# Editing a nanobody against PRELID2

The target is human PRELI domain-containing protein 2 (PRELID2).

Target sequence: MGVSVDVHQVYKYPFEQVVASFLRKYPNPMDKNVISVKIMEEKRDESTGVIYRKRIAICQNVVPEILRKSLSTLVILCWKKVSILKVPNIQLEEESWLNPRERNMAIRSHCLTWTQYASMKEESVFRESMENPNWTEFIQRGRISITGVGFLNCVLETFASTFLRQGAQKGIRIMEMLLKEQCGAPLAE

Starting nanobody, numbered sequentially along its chain: EVQLVESGGGLVQPGGSLRLSCAASGFTFSSYNMYWVRQAPGKGLEWVSEISYSGSSTKYPDSVKGRFTISRDNAKNTLYLQMNSLRPEDTAVYYCARENPEYWFALLEGSEPYFDYRGQGTLVTVSS

This is the structural model for those sequences.
């Protein structure tokens, strides 16, 4: 049900540097769609050292611009500019569990906008690479399920799969540029 | 559907050798860290070997280090275990196992197993 995209990437930087880059750049000059991020909750488990954090991000809604400029006539012709898609901003909830002792971090996020029409969820893990302790493995799964727009569900899910894949690749490029700027050249060995 | 099929077990004399194979299907084999585990009669599962997704890193417990070699062929979707200098205490059912990525996503929820799939196993009997 719905569409999903899986991503597996290795950043050639130590875990602490990758996580620090992921957590500290808000707003990021290279990700201009993120307007604000607010920490809603933070808990530290003294016995395990695990740090839980919940954040709400407000992002610019680029979906109407992308649909308007799409080359897909099916997306445009059927029912363009559906009013619910035109909200100016979208809200994302992110939860993270950072375990500094085990050198891993789990992240779950989902969209708070459009919940009556779509489920948009993402799960990610950063962990120290088994191949090289100076490298960080990134595993991500994004899922979109659209059920509330009738006969357009299949068309929108196909478009969303492409969008998810492009968004994941953009996120990887942003991380690599941040790491290069903050930490220098990747650690080859 | 994820499937792991082990083969190559059998009866062997102490000091002998066997090569186990595990044919993988239904998933992108080259993206997963893989493991060999074994279960001796009346005992729990014992970790035997581990190999990273690219094959560049391998690890072994002291009980088999120097005698067993894990390898993989990502083009053929196959995991191998070369077992040399076998001893009676190596007698067990050997399983090929895949690392469960959901284990990491469920760290605070705490109920996901470390391996999400393993095969039916192949029996290795070492006896004179």
């Amino acid at each position: 049900m719905g569409v999903s995209v899986d991503v597996h990437q290795v950043y050639k930087y130590p875990f602490e540097q990758v996580v620090a880059s992921f957590l500290r750049k808000y707003p990021n000059p290279m990700d201009k769609n993120v307007i604000s991020v607010k920490i809603m909750e933070e808990k530290r488990d003294e016995s395990t050292g695990v740090i839980y954090r919940k954040r709400i991000a407000i992002c610019q809604n680029v979906v109407p611009e992308i649909l308007r400029k799409s080359l897909s006539t099916l997306v445009i012709l059927c029912w363009k500019k559906v009013s619910i898609l035109k909200v100016p901003n979208i809200q994302l909830e992110e939860e993270s569990w950072l375990n500094p002792r085990e050198r891993n971090m789990a992240i779950r996020s989902h969209c708070l906008t459009w919940t009556q029409y779509a489920s948009m969820k993402e799960e990610s893990v950063f962990r120290e690479s088994m191949e090289n302790p100076n490298w960080t493995e990134f595993i991500q799964r994004g899922r979109i399920s659209i059920t509330g727009v009738g006969f357009l569900n299949c068309v929108l899910e196909t478009f969303a799969s492409t969008f998810l894949r492009q968004g994941a690749q953009k996120g990887i490029r942003i991380m690599e540029m941040l790491l290069k700027e903050q930490c220098g050249a990747p650690l080859a060995e | 559907e994820v499937q792991l099929v082990e083969s190559g077990g059998g009866l062997v004399q102490p000091g002998g050798s066997l090569r186990l194979s595990c044919a993988a299907s239904g998933f992108t084999f080259s993206s997963y860290n893989m493991y060999w585990v074994r279960q001796a009669p009346g005992k729990g599962l014992e970790w035997v070997s581990e190999i990273s997704y690219s094959g560049s890193s391998t690890k072994y417990p002291d009980s088999v280090k120097g005698r067993f070699t894990i390898s993989r062929d990502n083009a053929k979707n196959t995991l191998y275990l070369q077992m040399n200098s076998l001893r009676p205490e190596d007698t067990a059912v050997y399983y090929c196992a895949r690392e469960n990525p959901e284990y990491w996503f469920a760290l605070l929820e705490g109920s996901e197993p470390y391996f999400d799939y393993r095969g039916q196993g192949t029996l290795v009997t070492v006896s004179s």

All structures and binding effects described here are computed, not measured.

## Round 1: Y to M at position 35, E to D at position 102

These edits fall in the binder's CDR1 and CDR3 loops. The starting nanobody cannot be placed reliably on the target, so Y35 and E102 have no assignable contacts. The calculation rates the variant just as poorly. It too lacks a credible placement, and the starting design remains the parent sequence.

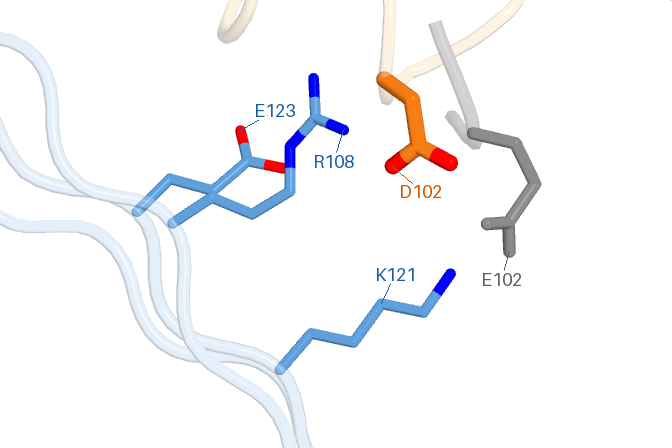
E to D at position 102 near target R108, K121 and E123, with the old side chain gray, the new one orange and target residues blue. Here and below, any dashes link polar atoms that lie close in one sampled model; the text goes by what most predictions agree on, which may be fewer bonds.

## Round 2: S to H at position 54, A to Q at position 106

Binder S54 in CDR2 and A106 in CDR3, both without known partners, give way to larger polar residues. Predicted binding stays equally poor. No dependable interface emerges, and both edits are dropped.

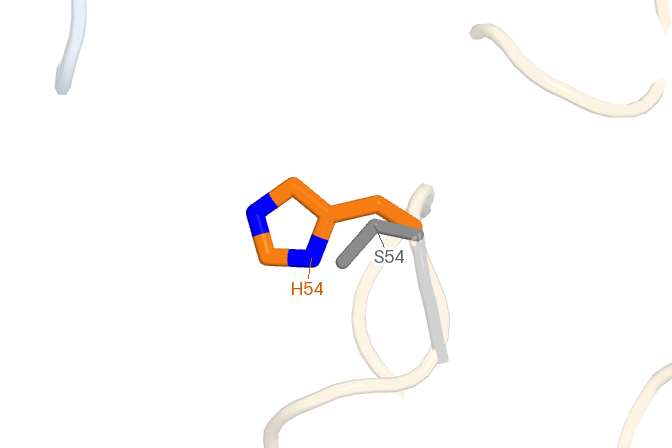
S to H at position 54, with no target residue near enough to draw.

## Round 3: N to T at position 100, Y to P at position 117

Both edits lie in CDR3, whose contacts are still undefined. Together they are predicted to improve binding greatly, and the variant becomes the parent sequence. The nanobody now adopts a definite position, with its T100 against R141 on a target strand, while its P117 makes no lasting contact. Branched threonine and rigid proline may both help shape the loop, but their contributions cannot be separated.

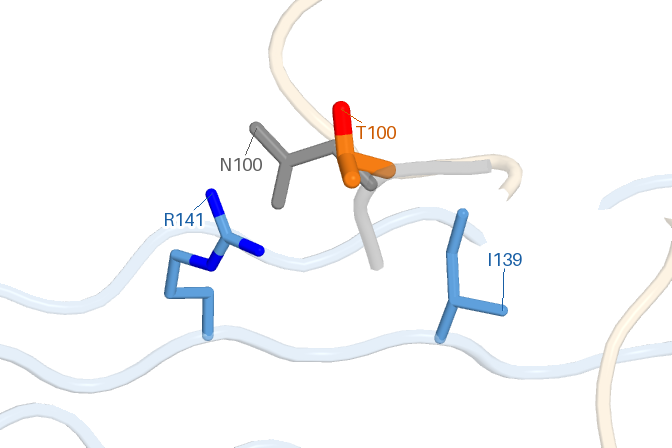
N to T at position 100, with target I139 and R141.

## Round 4: E to T at position 102, F to K at position 105

In CDR3, E102 forms salt bridges with target R141 and R143 but sits near the like-charged E123. Binder F105 rests on target W97, A106, I107, R108 and E123. The calculation is essentially indifferent to the pair, and the parent sequence stands.

Binder T102 hydrogen bonds to target E123, while K105 still lies against target W97 and R108, despite sharing the arginine's charge. Elsewhere, binder E109 loses its salt bridge to target R108, and binder E50 gains one to target R127. Gains and losses may cancel, with lysine's long hydrocarbon stem partly replacing the ring.

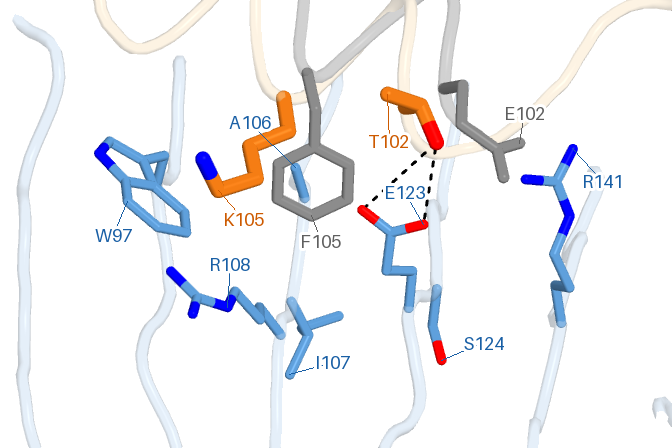
F to K at position 105 and E to T at position 102, with target W97, R108, E123 and R141 among their neighbours.

## Round 5: N to H at position 33, S to R at position 56

N33 in CDR1 touches target M130 and hydrogen bonds to E137, while S56 in CDR2 hydrogen bonds to target E131. Replacing them is predicted to impair binding, so neither edit is kept.

Binder R56 gains a salt bridge to target E131, but H33 retains only the M130 contact, and binder E50, S52 and S57 lose their contacts with that methionine. The new charge pair probably cannot repay the lost hydrogen bond and the looser fit around this target loop.

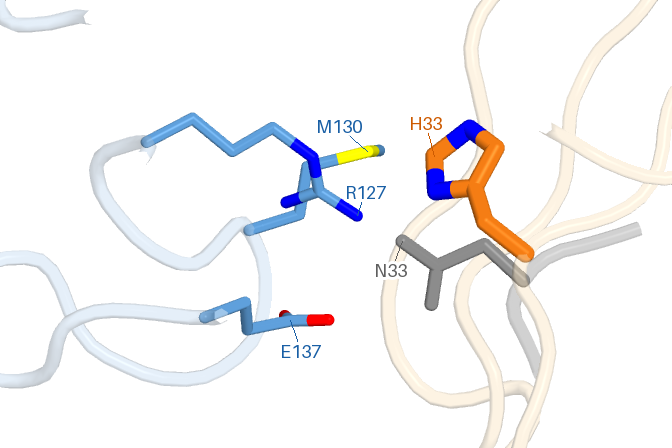
N to H at position 33, with target R127, M130 and E137.

## Round 6: S to T at position 111, P to E at position 117

Neither S111 nor P117 in CDR3 touches the target consistently. Predicted binding hardly moves, and the parent sequence is retained. Binder T111 remains unengaged, while E117 pairs with target R141 but also approaches the acidic D6, and binder T100 loses its contact with R141. These costs plausibly offset the attraction.

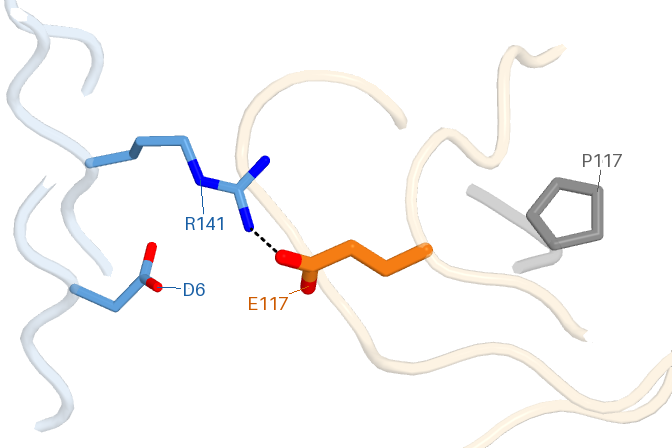
P to E at position 117, with target D6 and R141.

## Round 7: Y to A at position 114, P to I at position 117

Binder Y114, like P117, is a CDR3 residue without a regular target partner. This pair of edits is favored by the calculation and enters the parent sequence. Neither A114 nor I117 engages the target, so direct contacts do not explain the gain. An effect on loop conformation is possible.

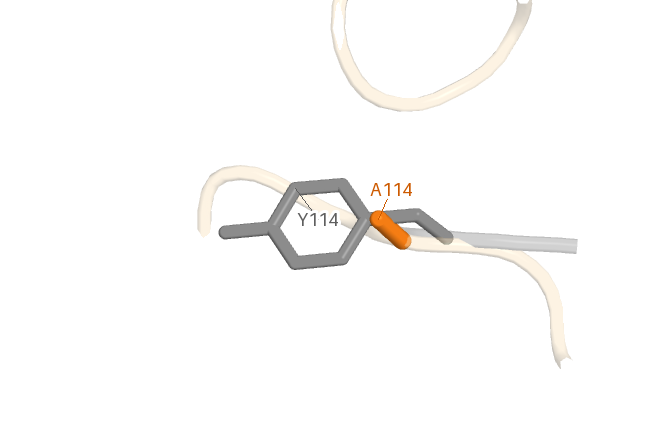
Y to A at position 114, with no target residue within drawing range.

## Round 8: S to Q at position 31, N to T at position 33, P to Q at position 101, F to Y at position 105

In CDR1, the S31 backbone hydrogen bonds to target H8, and N33 to target E137. In CDR3, P101 fits against target E123, I139, Q140 and R141, and F105 covers the patch around target W97. The calculation strongly disfavors the combination, which is discarded.

The nanobody no longer has a reliable placement. Losing proline's rigidity or adding a hydroxyl to a closely packed ring could be responsible, as could the CDR1 edits.

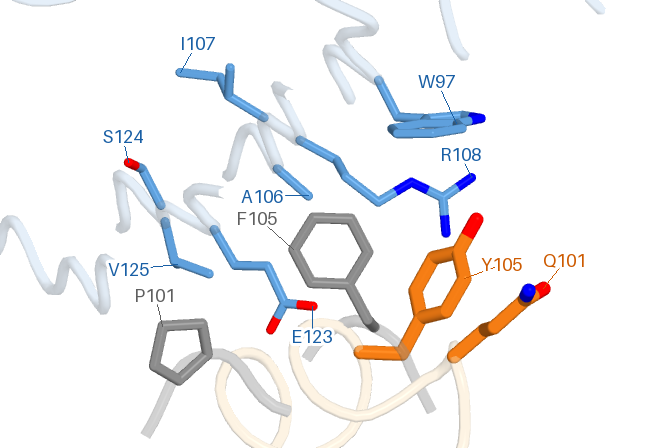
F to Y at position 105 and P to Q at position 101, with target residues including W97, R108 and E123.

## Round 9: T to Q at position 100, P to W at position 101, F to E at position 105

Binder T100 and P101 both lean on target R141, and binder P101 and F105 both touch target E123. The edits are predicted to impair binding severely, leaving the parent sequence in place. No trustworthy complex results. Tryptophan may be too bulky for the proline's site, and glutamate may repel target E123, although neither effect is isolated.

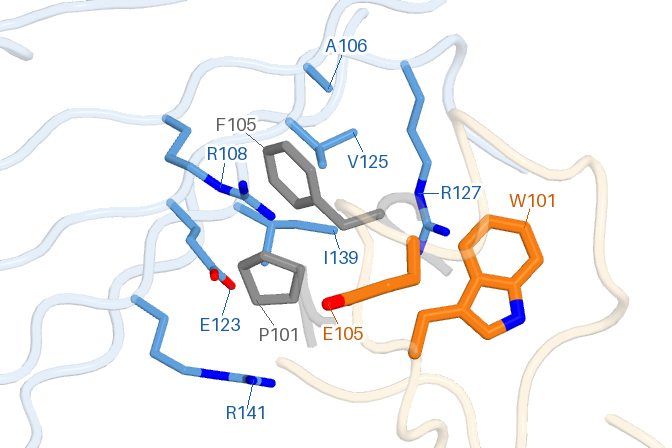
F to E at position 105 and P to W at position 101, with target residues including R108, E123, I139 and R141.

## Round 10: Y to W at position 32, L to Y at position 108, A to T at position 114, I to L at position 117

Y32 in CDR1 touches target H8, and L108 in CDR3 touches target W97. Binder A114 and I117 have no persistent partners. The calculation favors this set, and all four edits join the parent sequence.

Binder W32 now spans target D6, V7 and H8. Binder Y108 lies against target V50, W97, N99 and A106 and hydrogen bonds to N104. Binder Y53 and R98 also gain packing against target H8 and D6, respectively, while T114 and L117 remain unengaged. Broader coverage of the target's strands by the larger aromatic side chains is the likely benefit, though no edit is tested alone.

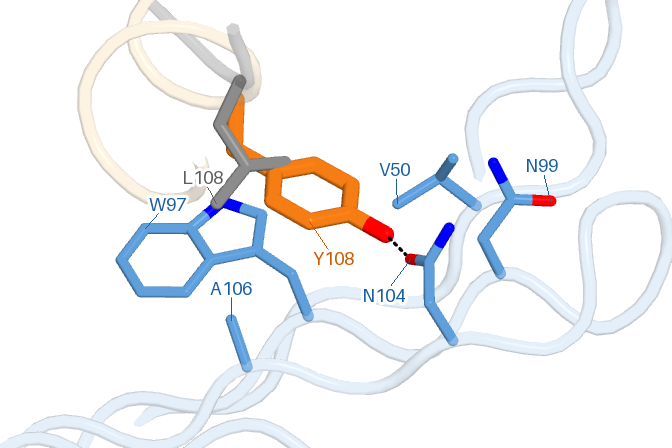
L to Y at position 108, with target V50, W97, N99, N104 and A106.

## Round 11: L to E at position 117

This single edit replaces binder L117, which has no stable target contact. Its predicted effect is negligible, and leucine stays. As in round 6, E117 bridges to target R141 while sitting near D6, and here binder E102 loses its own bridge to R141. The new acid seems to exchange one charge pair for another.

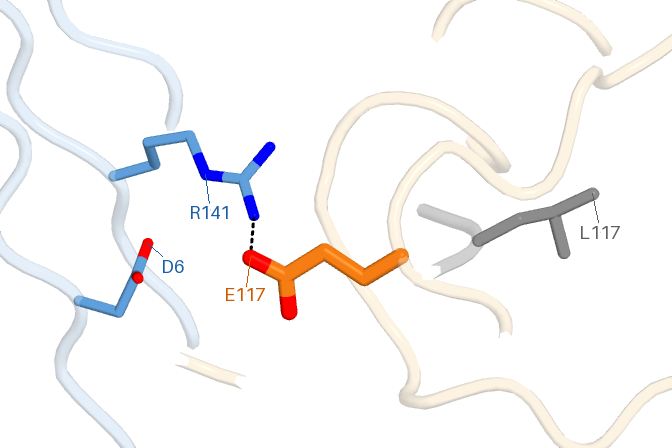
L to E at position 117, with target D6 and R141.

## Round 12: F to D at position 105

Binder F105 packs against target W97, A106, I107, R108 and E123. Aspartate here is strongly disfavored by the calculation and is not carried forward.

This edit alone is enough to abolish a reliable placement. Aspartate is probably too short and polar to cover the patch, and it would bring negative charge near target E123. That reading fits both the tolerated lysine of round 4 and the disfavored glutamate variant of round 9, although each carried other edits.

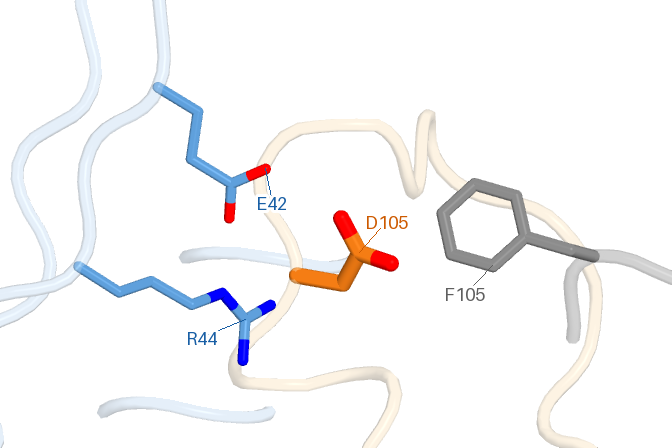
F to D at position 105, with the old binder overlaid on the new pose and target E42 and R44 drawn.

## Round 13: R to K at position 98, S to K at position 111

In CDR3, R98 packs against target D6 and forms a salt bridge with it, close to the like-charged R141. Binder S111 has no regular partner. The calculation shows no clear preference, so the parent sequence is unchanged. Binder K98 loses the packing but keeps both charge interactions, and K111 finds no partner. Positive charge may matter more than exact shape at position 98.

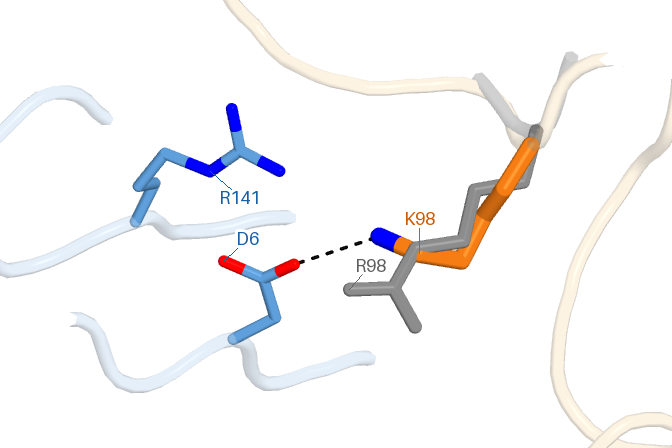
R to K at position 98, with target D6 and R141.

## Round 14: R to K at position 98, S to K at position 111, L to E at position 117

This round combines the edits of rounds 11 and 13. Of the binder residues replaced, only R98 engages the target, chiefly at D6. Predicted binding is again about level, and the edits are set aside.

Binder K98 pairs with target D6 and binder E117 with target R141, yet each also lies near a like charge. Binder Y108 gains hydrogen bonds to the target backbone, while binder E50 loses its bridge to target R127. The changes appear to balance.

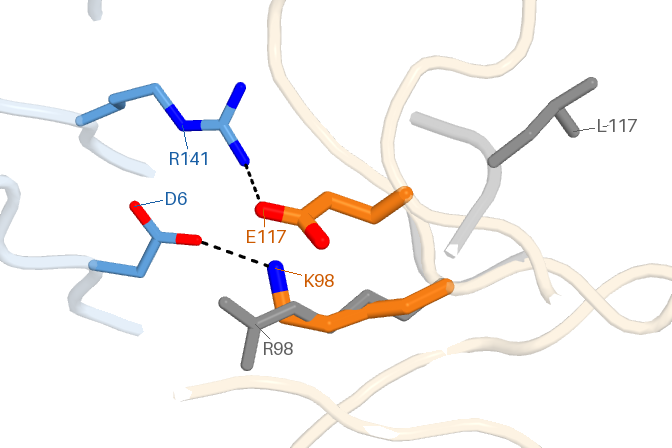
R to K at position 98 and L to E at position 117, with target D6 and R141.

## The resulting design and what the predictions favor

The best design comes from round 10 and is predicted to bind far better than the start, with a confidently modelled interface. Its new residues are W32, T100, Y108, T114 and L117.

Final sequence: EVQLVESGGGLVQPGGSLRLSCAASGFTFSSWNMYWVRQAPGKGLEWVSEISYSGSSTKYPDSVKGRFTISRDNAKNTLYLQMNSLRPEDTAVYYCARETPEYWFALYEGSEPTFDLRGQGTLVTVSS

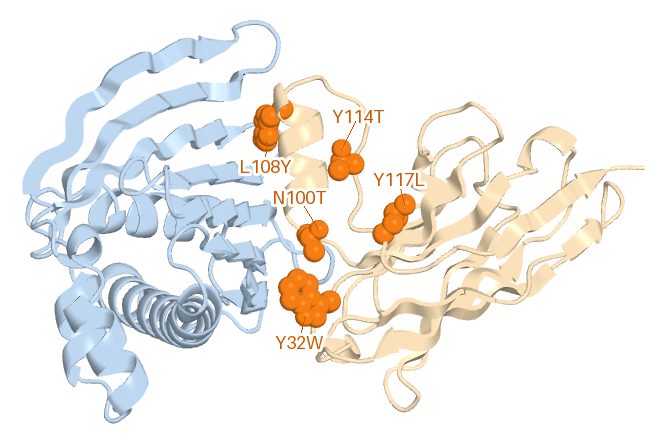
The final complex, with the target pale blue, the binder pale orange and side chains that differ from the start as orange spheres.

The predictions favor a binder that covers PRELID2's strands with large side chains: W32 over target D6 to H8, and F105 and Y108 around target W97 and A106. Position 105 has the most direct evidence and appears to need substantial nonpolar surface. Compact binder residues T100 and P101 suit the area around target R141, although they are only ever edited alongside other positions.

Polar contacts complete the modelled interface. Binder N33 hydrogen bonds to target E137, and small CDR2 serines fit the target loop at M130 and E131. A basic residue at binder position 98 meets target D6. Among the binder's acids, E50 and E99 pair with target R127, E102 and D116 with target R141, and E109 with target R108.

Extra charge at binder positions 111 or 117 brings no predicted gain. The calculations argue against enlarging positions 33 and 56 together, against replacing P101 and F105 together, and most specifically against a short acidic side chain at position 105.